Student: The target is an Lrp/AsnC family transcriptional regulator from Mangrovicoccus, possibly just one domain: MEFDLIDRKIVARLMADATIPVGRLAAEVGLSQTPCWKRVQKLKARGVIRAHVAVVDPEAMGFALTVFATVEAPDASAAWQERFARVVAAVPEVMDAYRLAGPTHYLLRLVVRDIAGFDLAAQAIRDALPVRAIIAQFATERVKQASVLPIDTSRH

The starting antibody Fv is: VH: QVQLVQSGAEVKKPGSSVKVSCKASGGTSSRSIIGWVRQAPGQGLEWVGSVDNEDGKTNYARKFQGRVTITADKSSNIAYMELTSLRFEDTAVYYCARIYRFGNPGVLGNIRLTMAVWGQGTTVTVSS VL: QSALTQPPSASGSPGQSVTISCTGTYNDVGRYNGGSWYQQHAGKVPKLMIFEVIIQYSGVPDRFSGSKSGNTASLTVSGLQAEDEADYYCSSSDSETGNVVFGGGTKLTVL

Predicted complex (target, then binder):
């Protein structure tokens, strides 16, 4: 699916600040308000813009620990993969889950209050779903977190 | 593999107290939330309360408020339920269960308690 | 005070499917995806079968499935077997109080 320069500029700007008034957004991308608004609605309808949400500092809310956990499946079965997806979707501490290259490895990013919180969440996964291993790496510092994709907004 | 092993059966007189223990073993986690559920003969399951062994936080069902004390010792991995001023209707099997919190935090109030692993039960008989 | 209503009994023949209902309110069933089902054979301890409305717990056969419509959660047992004869309890929890509510239970008989 291809996007023209104006759509790319709209998406880039909204990723940086979704609260921008439509009049200002329109001026920045070279449109009047109604055409700009229609483009935004079309991007939402197509699922390009999926949500408008607040980005919260986890540490300010007492969630001071990020954990990257590698989960090894016992086998490559589709049944296990479906159960895994359902279980991790139900674990509130899991922020991201990825299937890694290869048949049986997955990566979770958890955000918890402390090690005891991770410990409880990991045990919940082990008890709900057969896993061969969960290997955790505890983040000590968040060096970067970005939500703005490097979309090309140049004319070329 | 978490297992919960409870203390043995108790026979008590009305007005006395009982203290039931629940020891968790076989898991890799020292943190646990332990819930207590009872079942009178021929009856359904009834919630009593819970304790989190990390901070000692408890929740008690309204029916038992004032008569129940639930505690936990993280170092021994044992939880206790003490019920005082026993009555004949307190005759029941008392189960402990390991609780996990599941849900979708993006929906307010959508974090739910699930009793995943159950102890074998402790029969408490109150008779004169 | 919230209460979960289950039929007191259900029955089916081997190989058939049976559905057990659990009706509550918007605040204990309809609003949330957090319903659980427990199986208890006579004289045995309860066993978690389904959590989060639809998720089979570890070791639970796929023939046990859960669903929800409005304020009613349902457990469906397909391909009935003699060992499925047991009591079945639904539950919900109140995240504000940390308390759990159980349904009254349904005795499933395999004919």
């Amino acid at each position: 699916m291809e996007f023209d320069l104006i759509d790319r500029k709209i998406v880039a700007r909204l990723m940086a600040d979704a609260t921008i008034p439509v009049g200002r957004l329109a001026a920045e991308v070279g449109l009047s308000q109604t055409p700009c608004w229609k483009r935004v609605q079309k991007l939402k309808a197509r699922g390009v813009i999926r949500a408008h949400v607040a980005v919260v500092d986890p540490e300010a809310m007492g969630f001071a620990l990020t954990v990257f956990a590698t989960v090894e499946a016992p086998d490559a079965s589709a049944a296990w993969q479906e159960r895994f997806a359902r279980v991790v979707a139900a674990v509130p501490e899991v922020m991201d889950a990825y299937r890694l290259a290869g048949p049986t490895h997955y990566l979770l990013r958890l955000v918890v209050r402390d090690i005891a919180g991770f410990d409880l969440a990991a045990q919940a996964i082990r008890d709900a779903l057969p896993v061969r291993a969960i290997i955790a790496q505890f983040a000590t510092e968040r060096v970067k977190q970005a939500s703005v994709l490097p979309i090309d907004t140049s004319r070329h | 593999q978490v297992q919960l092993v409870q203390s043995g059966a108790e026979v008590k007189k009305p007005g006395s107290s009982v203290k039931v223990s629940c020891k968790a073993s076989g898991g890799t986690s020292s943190r646990s939330i332990i819930g207590w559920v009872r079942q009178a003969p021929g009856q359904g399951l009834e919630w009593v309360g819970s304790v989190d062994n990390e901070d000692g936080k408890t929740n008690y069902a309204r029916k038992f408020q004032g008569r129940v004390t639930i505690t936990a010792d993280k170092s021994s991995n044992i939880a206790y339920m003490e019920l005082t001023s026993l009555r004949f209707e307190d005759t029941a099997v008392y189960y402990c269960a390991r609780i996990y919190r599941f849900g979708n935090p993006g929906v307010l109030g959508n974090i739910r308690l699930t009793m995943a692993v159950w102890g074998q039960g402790t029969t408490v008989t109150v008779s004169s | 005070q919230s209460a979960l209503t289950q039929p007191p009994s259900a029955s089916g023949s081997p190989g058939q499917s049976v559905t057990i209902s659990c009706t509550g309110t918007y605040n204990d069933v309809g609003r949330y995806n957090g319903g659980s089902w427990y199986q208890q054979h006579a004289g045995k301890v309860p066993k978690l079968m389904i959590f989060e409305v639809i998720i089979q717990y570890s070791g639970v056969p796929d023939r046990f499935s859960g669903s929800k419509s409005g304020n009613t959660a349902s457990l469906t047992v397909s391909g009935l077997q003699a060992e499925d004869e047991a009591d079945y309890y639904c539950s919900s929890s109140d995240s504000e109080t940390g308390n759990v509510v159980f349904g009254g239970g349904t005795k499933l008989t395999v004919l």

Where do they meet?

Tutor: Mainly on two helical stretches of the target, Arg83 to Ala90 and Ala116 to Ala128, plus loop residues such as Pro92. Numbering is sequential along each chain, and antibody residues are marked VH or VL. All structures and binding effects here are computed estimates, untested by experiment.

Student: What happens with VH threonine 28 to asparagine and VL isoleucine 55 to tryptophan?

Tutor: The pair is predicted to weaken binding greatly. VH Thr28 hydrogen-bonds to target Gln123, and VL Ile55 rests against target Arg86 and Val87. Tryptophan may be too bulky, but no reliable pose emerges and either mutation could be responsible.

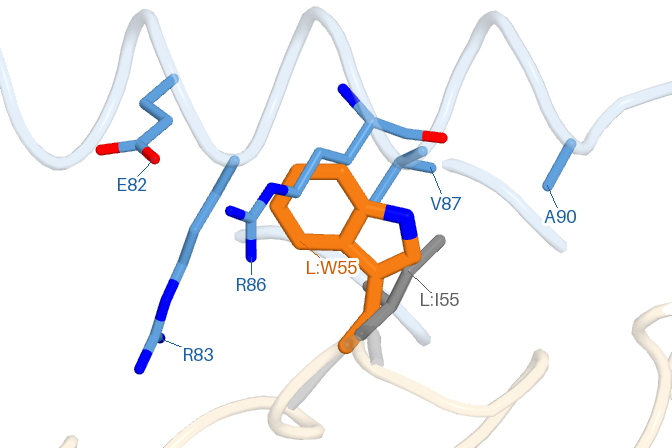
VL isoleucine 55 to tryptophan, overlaid on the earlier pose near target Arg86 and Val87, with the old side chain gray, the new orange and target residues blue. The close-ups each come from a single predicted structure, whose polar contacts are dashed; the discussion ignores those that don't recur across predictions.

Student: And VH tyrosine 100 to threonine with VH arginine 101 to asparagine?

Tutor: These are predicted to weaken binding sharply, leaving the pose uncertain. VH Tyr100, in CDR-H3, lies across target Leu120, Gln123, Ala124 and Asp127, hydrogen-bonding to the last. VH Arg101 only grazes target Pro92, so losing tyrosine is the likelier cause.

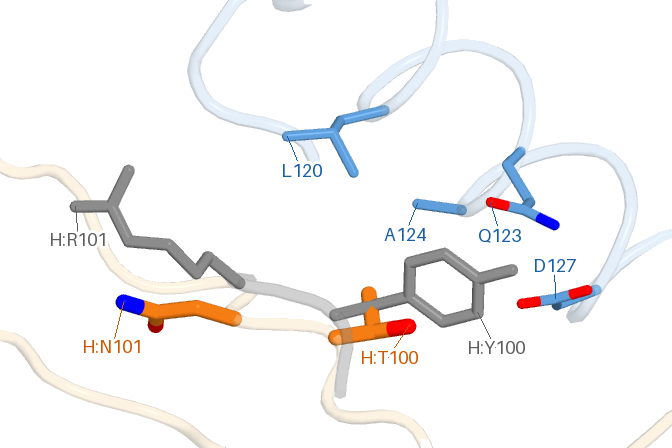
VH tyrosine 100 to threonine and arginine 101 to asparagine, with target Leu120, Gln123, Ala124 and Asp127.

Student: VL tyrosine 57 to serine?

Tutor: That alone is predicted to weaken binding severely. This CDR-L2 tyrosine covers target Asp127 and Ala128 and hydrogen-bonds to the Asp127 backbone. Serine probably cannot reach, though its placement is unresolved.

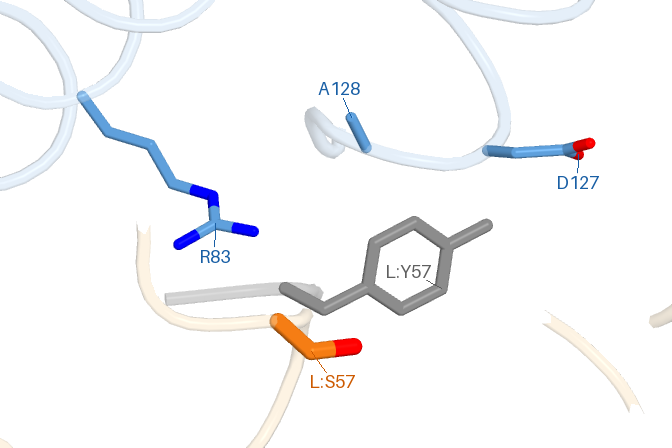
VL tyrosine 57 to serine, near target Asp127 and Ala128.

Student: What about three in VH: serine 30 to asparagine, tyrosine 100 to valine and isoleucine 111 to valine?

Tutor: Together they are predicted to weaken binding greatly, with no dependable pose. The original residues provide, respectively, a backbone hydrogen bond to target Asp119, the bond to target Asp127 and packing on target Pro92. Valine cannot make that side-chain bond, but the causes are inseparable.

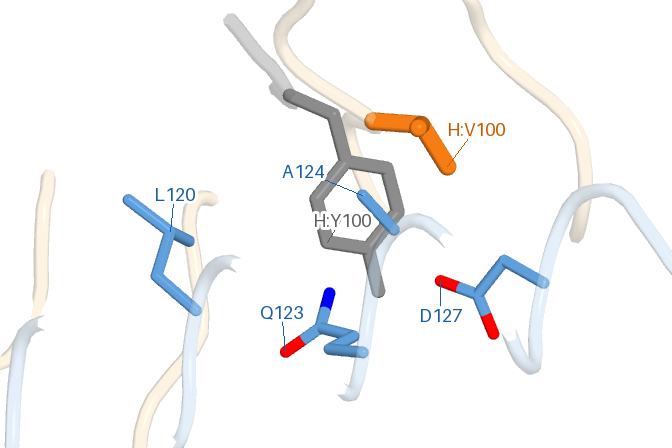
VH tyrosine 100 to valine, with target Leu120, Gln123, Ala124 and Asp127.

Student: VH serine 29 to histidine with VL glutamine 56 to tyrosine?

Tutor: This design is predicted to weaken binding. VL Tyr56 packs against target Arg83, which glutamine only brushes. However, VH His29 gives up serine's hydrogen bond to target Asp119 and contact with Gln123, and VL Ser58 loses its backbone bond to target Ala128.

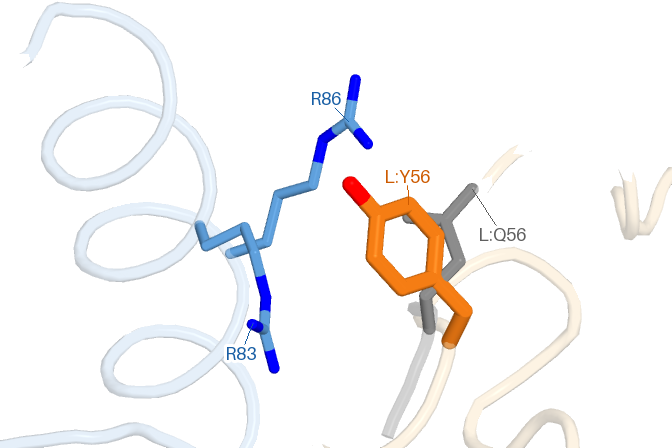
VL glutamine 56 to tyrosine, beside target Arg83 and Arg86.

Student: VH tyrosine 100 to phenylalanine?

Tutor: It is predicted to weaken binding markedly, and the pose becomes unreliable. Only the hydroxyl is removed, suggesting that the hydrogen bond to target Asp127 matters and a ring alone is insufficient.

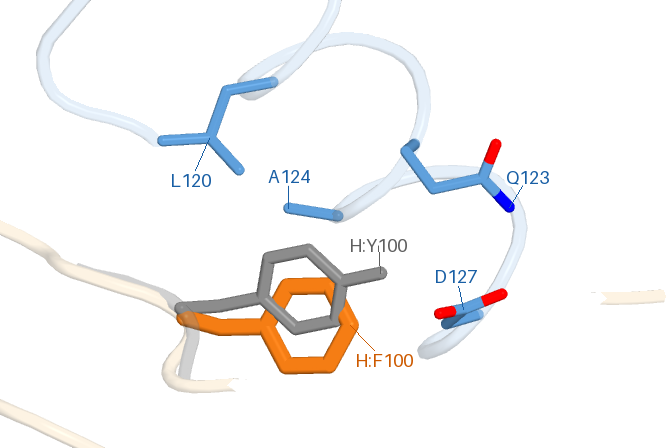
VH tyrosine 100 to phenylalanine, overlaid on the earlier pose near target Leu120 and Asp127.

Student: VH glutamate 54 to histidine?

Tutor: Predicted binding is about unchanged. In CDR-H2, histidine replaces a like-charge encounter with target Asp114 by a hydrogen bond and still touches target Ala116. The contacts don't explain why this brings no gain. The starting sequence remains the working design.

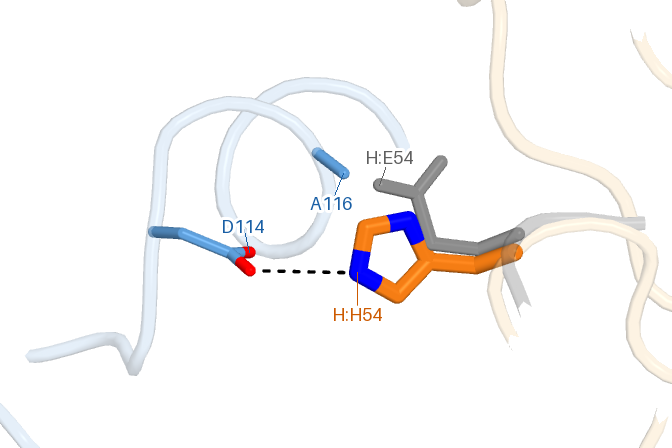
VH glutamate 54 to histidine, beside target Asp114 and Ala116.

Student: VH serine 29 to glutamine?

Tutor: This is predicted to weaken binding greatly, with no trustworthy pose. As with histidine, a larger side chain may fit poorly where serine meets target Asp119 and Gln123.

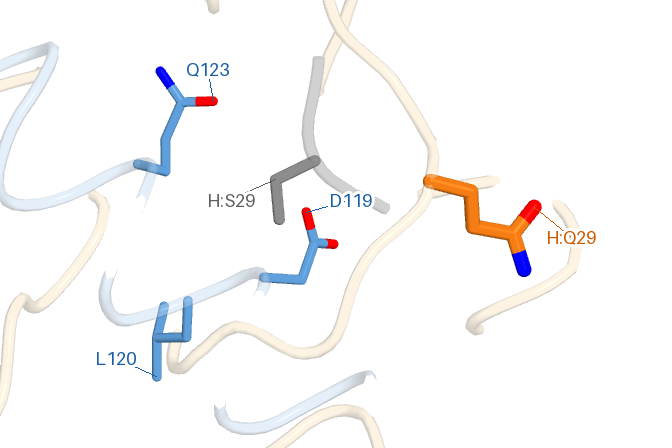
VH serine 29 to glutamine, overlaid on the earlier pose near target Asp119 and Gln123.

Student: VL isoleucine 54 to aspartate?

Tutor: The mutation is predicted to strengthen binding, and it enters the working design. Packing against target Arg86 gives way to a hydrogen bond from the binder's backbone. A negative charge plausibly suits this arginine's surroundings, although no salt bridge appears.

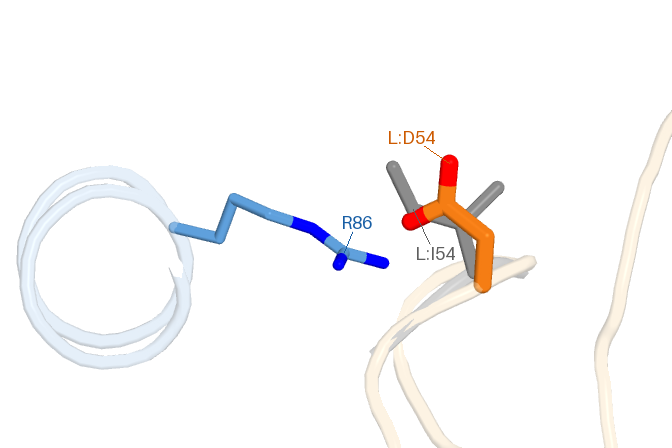
VL isoleucine 54 to aspartate, beside target Arg86.

Student: In VH, glutamate 54 to serine, glycine 103 to serine and proline 105 to alanine?

Tutor: Against the new working design, they are predicted to weaken binding. VH Ser103 keeps the backbone bond to target Ala90. But VH Ser54 loses touch with target Ala116, and VH Ala105 merely skims target Ala89 where proline meets Pro92. Reduced packing may be the cost.

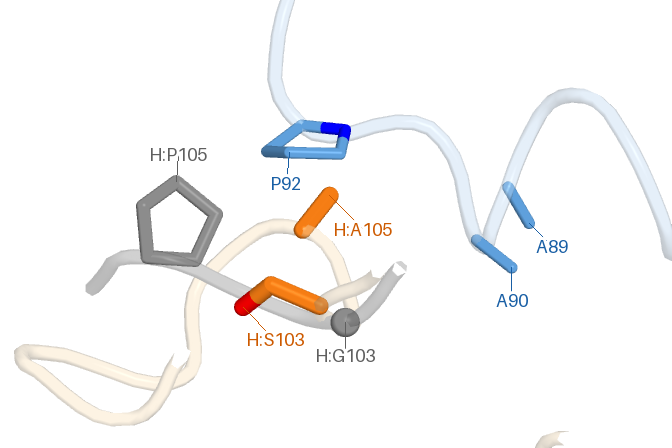
VH glycine 103 to serine and proline 105 to alanine, with target Ala89, Ala90 and Pro92.

Student: VH arginine 101 to serine with VL isoleucine 55 to leucine?

Tutor: The combination is predicted to weaken binding substantially. VL Leu55 keeps target Arg86 but loses Val87, while VH Ser101 stays peripheral. Elsewhere, VH Glu54 leaves target Ala116, VH Ser29 packs against target Asp119, and VL Gln56 gains a backbone bond to target Arg83. These modest shifts hardly explain so large a drop.

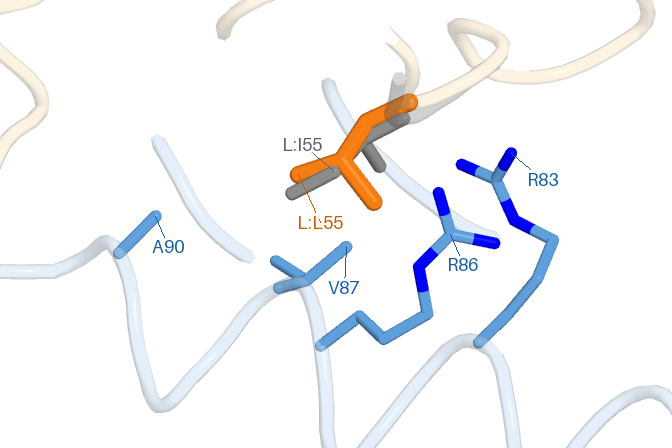
VL isoleucine 55 to leucine, near target Arg86 and Val87.

Student: VH arginine 31 to asparagine with VL tyrosine 57 to aspartate?

Tutor: They are predicted to weaken binding sharply, and no convincing pose remains. VH Arg31 lies along target Ala116 and Leu120, which asparagine may not span. VL Asp57 removes the ring and could put negative charge near target Asp127.

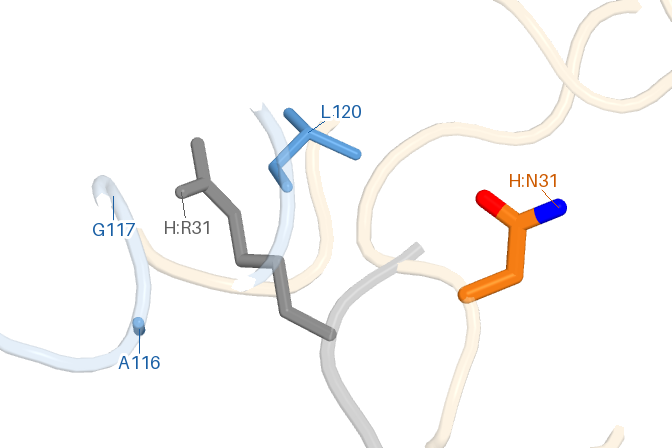
VH arginine 31 to asparagine, overlaid on the earlier pose near target Ala116 and Leu120.

Student: VH glutamate 54 to leucine with VL isoleucine 55 to alanine?

Tutor: This pairing is predicted to weaken binding heavily, with the pose unresolved. Leucine puts a nonpolar group near target Asp114, and alanine offers little to target Arg86 and Val87. All three replacements of VL Ile55 accompany large losses, hinting that its shape matters, though none is tried alone.

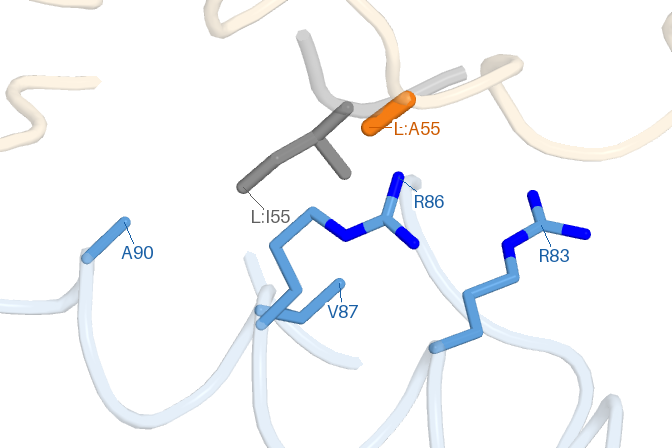
VL isoleucine 55 to alanine, near target Arg86 and Val87.

Student: VH tyrosine 100 to asparagine with VH alanine 116 to serine?

Tutor: These are predicted to strengthen binding, and both join the working design. VH Asn100 loses target Leu120 and Gln123 but keeps Ala124 and the hydrogen bond to Asp127. VH Ser116 bonds to that aspartate too, where alanine has no steady contact. VH Arg31 and Arg98 gain bonds to target Gln123, while VL Ser58 loses packing on target Ala128. The ring thus seems dispensable within this polar network, though neither mutation can take sole credit.

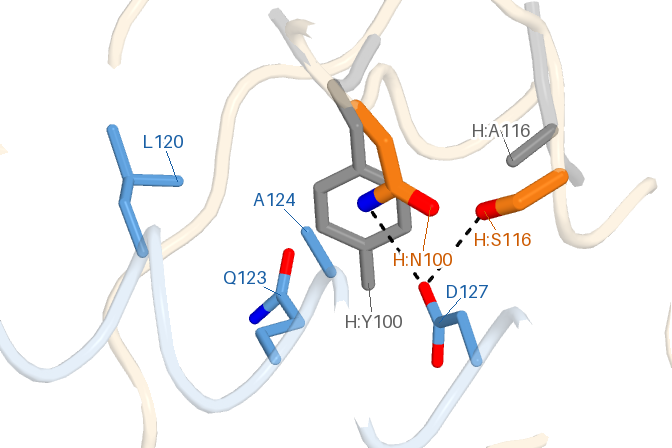
VH tyrosine 100 to asparagine and alanine 116 to serine, with target Gln123, Ala124 and Asp127.

Student: VH glutamate 54 to histidine in this background?

Tutor: It is predicted to leave binding essentially the same, and is not kept. Either residue simply rests against target Ala116.

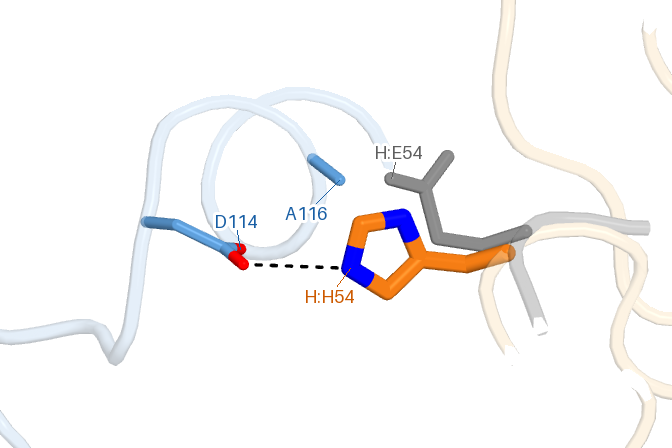
VH glutamate 54 to histidine, with target Asp114 and Ala116.

Student: And VH glutamate 54 to histidine with VH asparagine 104 to arginine and VH glycine 109 to leucine?

Tutor: The trio is predicted to strengthen binding and is carried forward. From two previously noncontacting positions, VH Arg104 reaches target Ala90 and VH Leu109 covers target Pro92, which VH Pro105 releases. VL Gln56 and Ser58 gain packing on target Arg83 and Ala128. VH His54 still touches target Ala116 and is neutral alone, so the added CDR-H3 packing probably explains the gain.

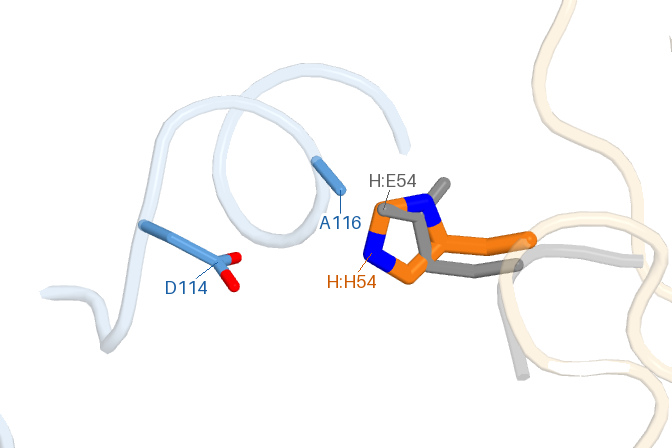
VH glutamate 54 to histidine, near target Asp114 and Ala116.

Student: Which design is best overall?

Tutor: That last one, with VL Asp54 and VH His54, Asn100, Arg104, Leu109 and Ser116. It has a confidently modeled interface and is predicted to bind far more strongly than the start: VH: QVQLVQSGAEVKKPGSSVKVSCKASGGTSSRSIIGWVRQAPGQGLEWVGSVDNHDGKTNYARKFQGRVTITADKSSNIAYMELTSLRFEDTAVYYCARINRFGRPGVLLNIRLTMSVWGQGTTVTVSS VL: QSALTQPPSASGSPGQSVTISCTGTYNDVGRYNGGSWYQQHAGKVPKLMIFEVDIQYSGVPDRFSGSKSGNTASLTVSGLQAEDEADYYCSSSDSETGNVVFGGGTKLTVL

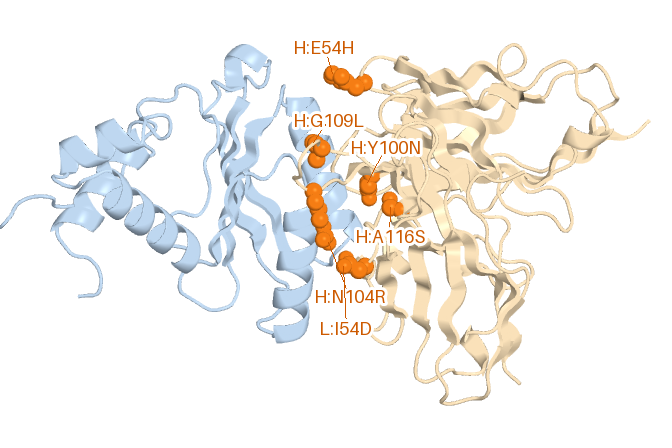
The final complex, with the target pale blue, the binder pale orange and changed side chains as orange spheres.

Student: So what does this target want?

Tutor: The predictions favor hydrogen-bond donors around target Asp127 and Gln123: VH Asn100, Ser116, and Arg98, which now forms a salt bridge with Asp127. They favor nonpolar cover for target Ala90 to Pro92 from VH Phe102, Leu109 and Ile111, and for target Leu120 from VH Ile33 and the stem of VH Arg31. In VL, they favor tyrosine at 57, and aspartate at 54 with isoleucine at 55 beside target Arg86. They discourage shrinking VL Tyr57, enlarging VH Ser29, or putting a side chain at VH 100 that cannot hydrogen-bond to target Asp127.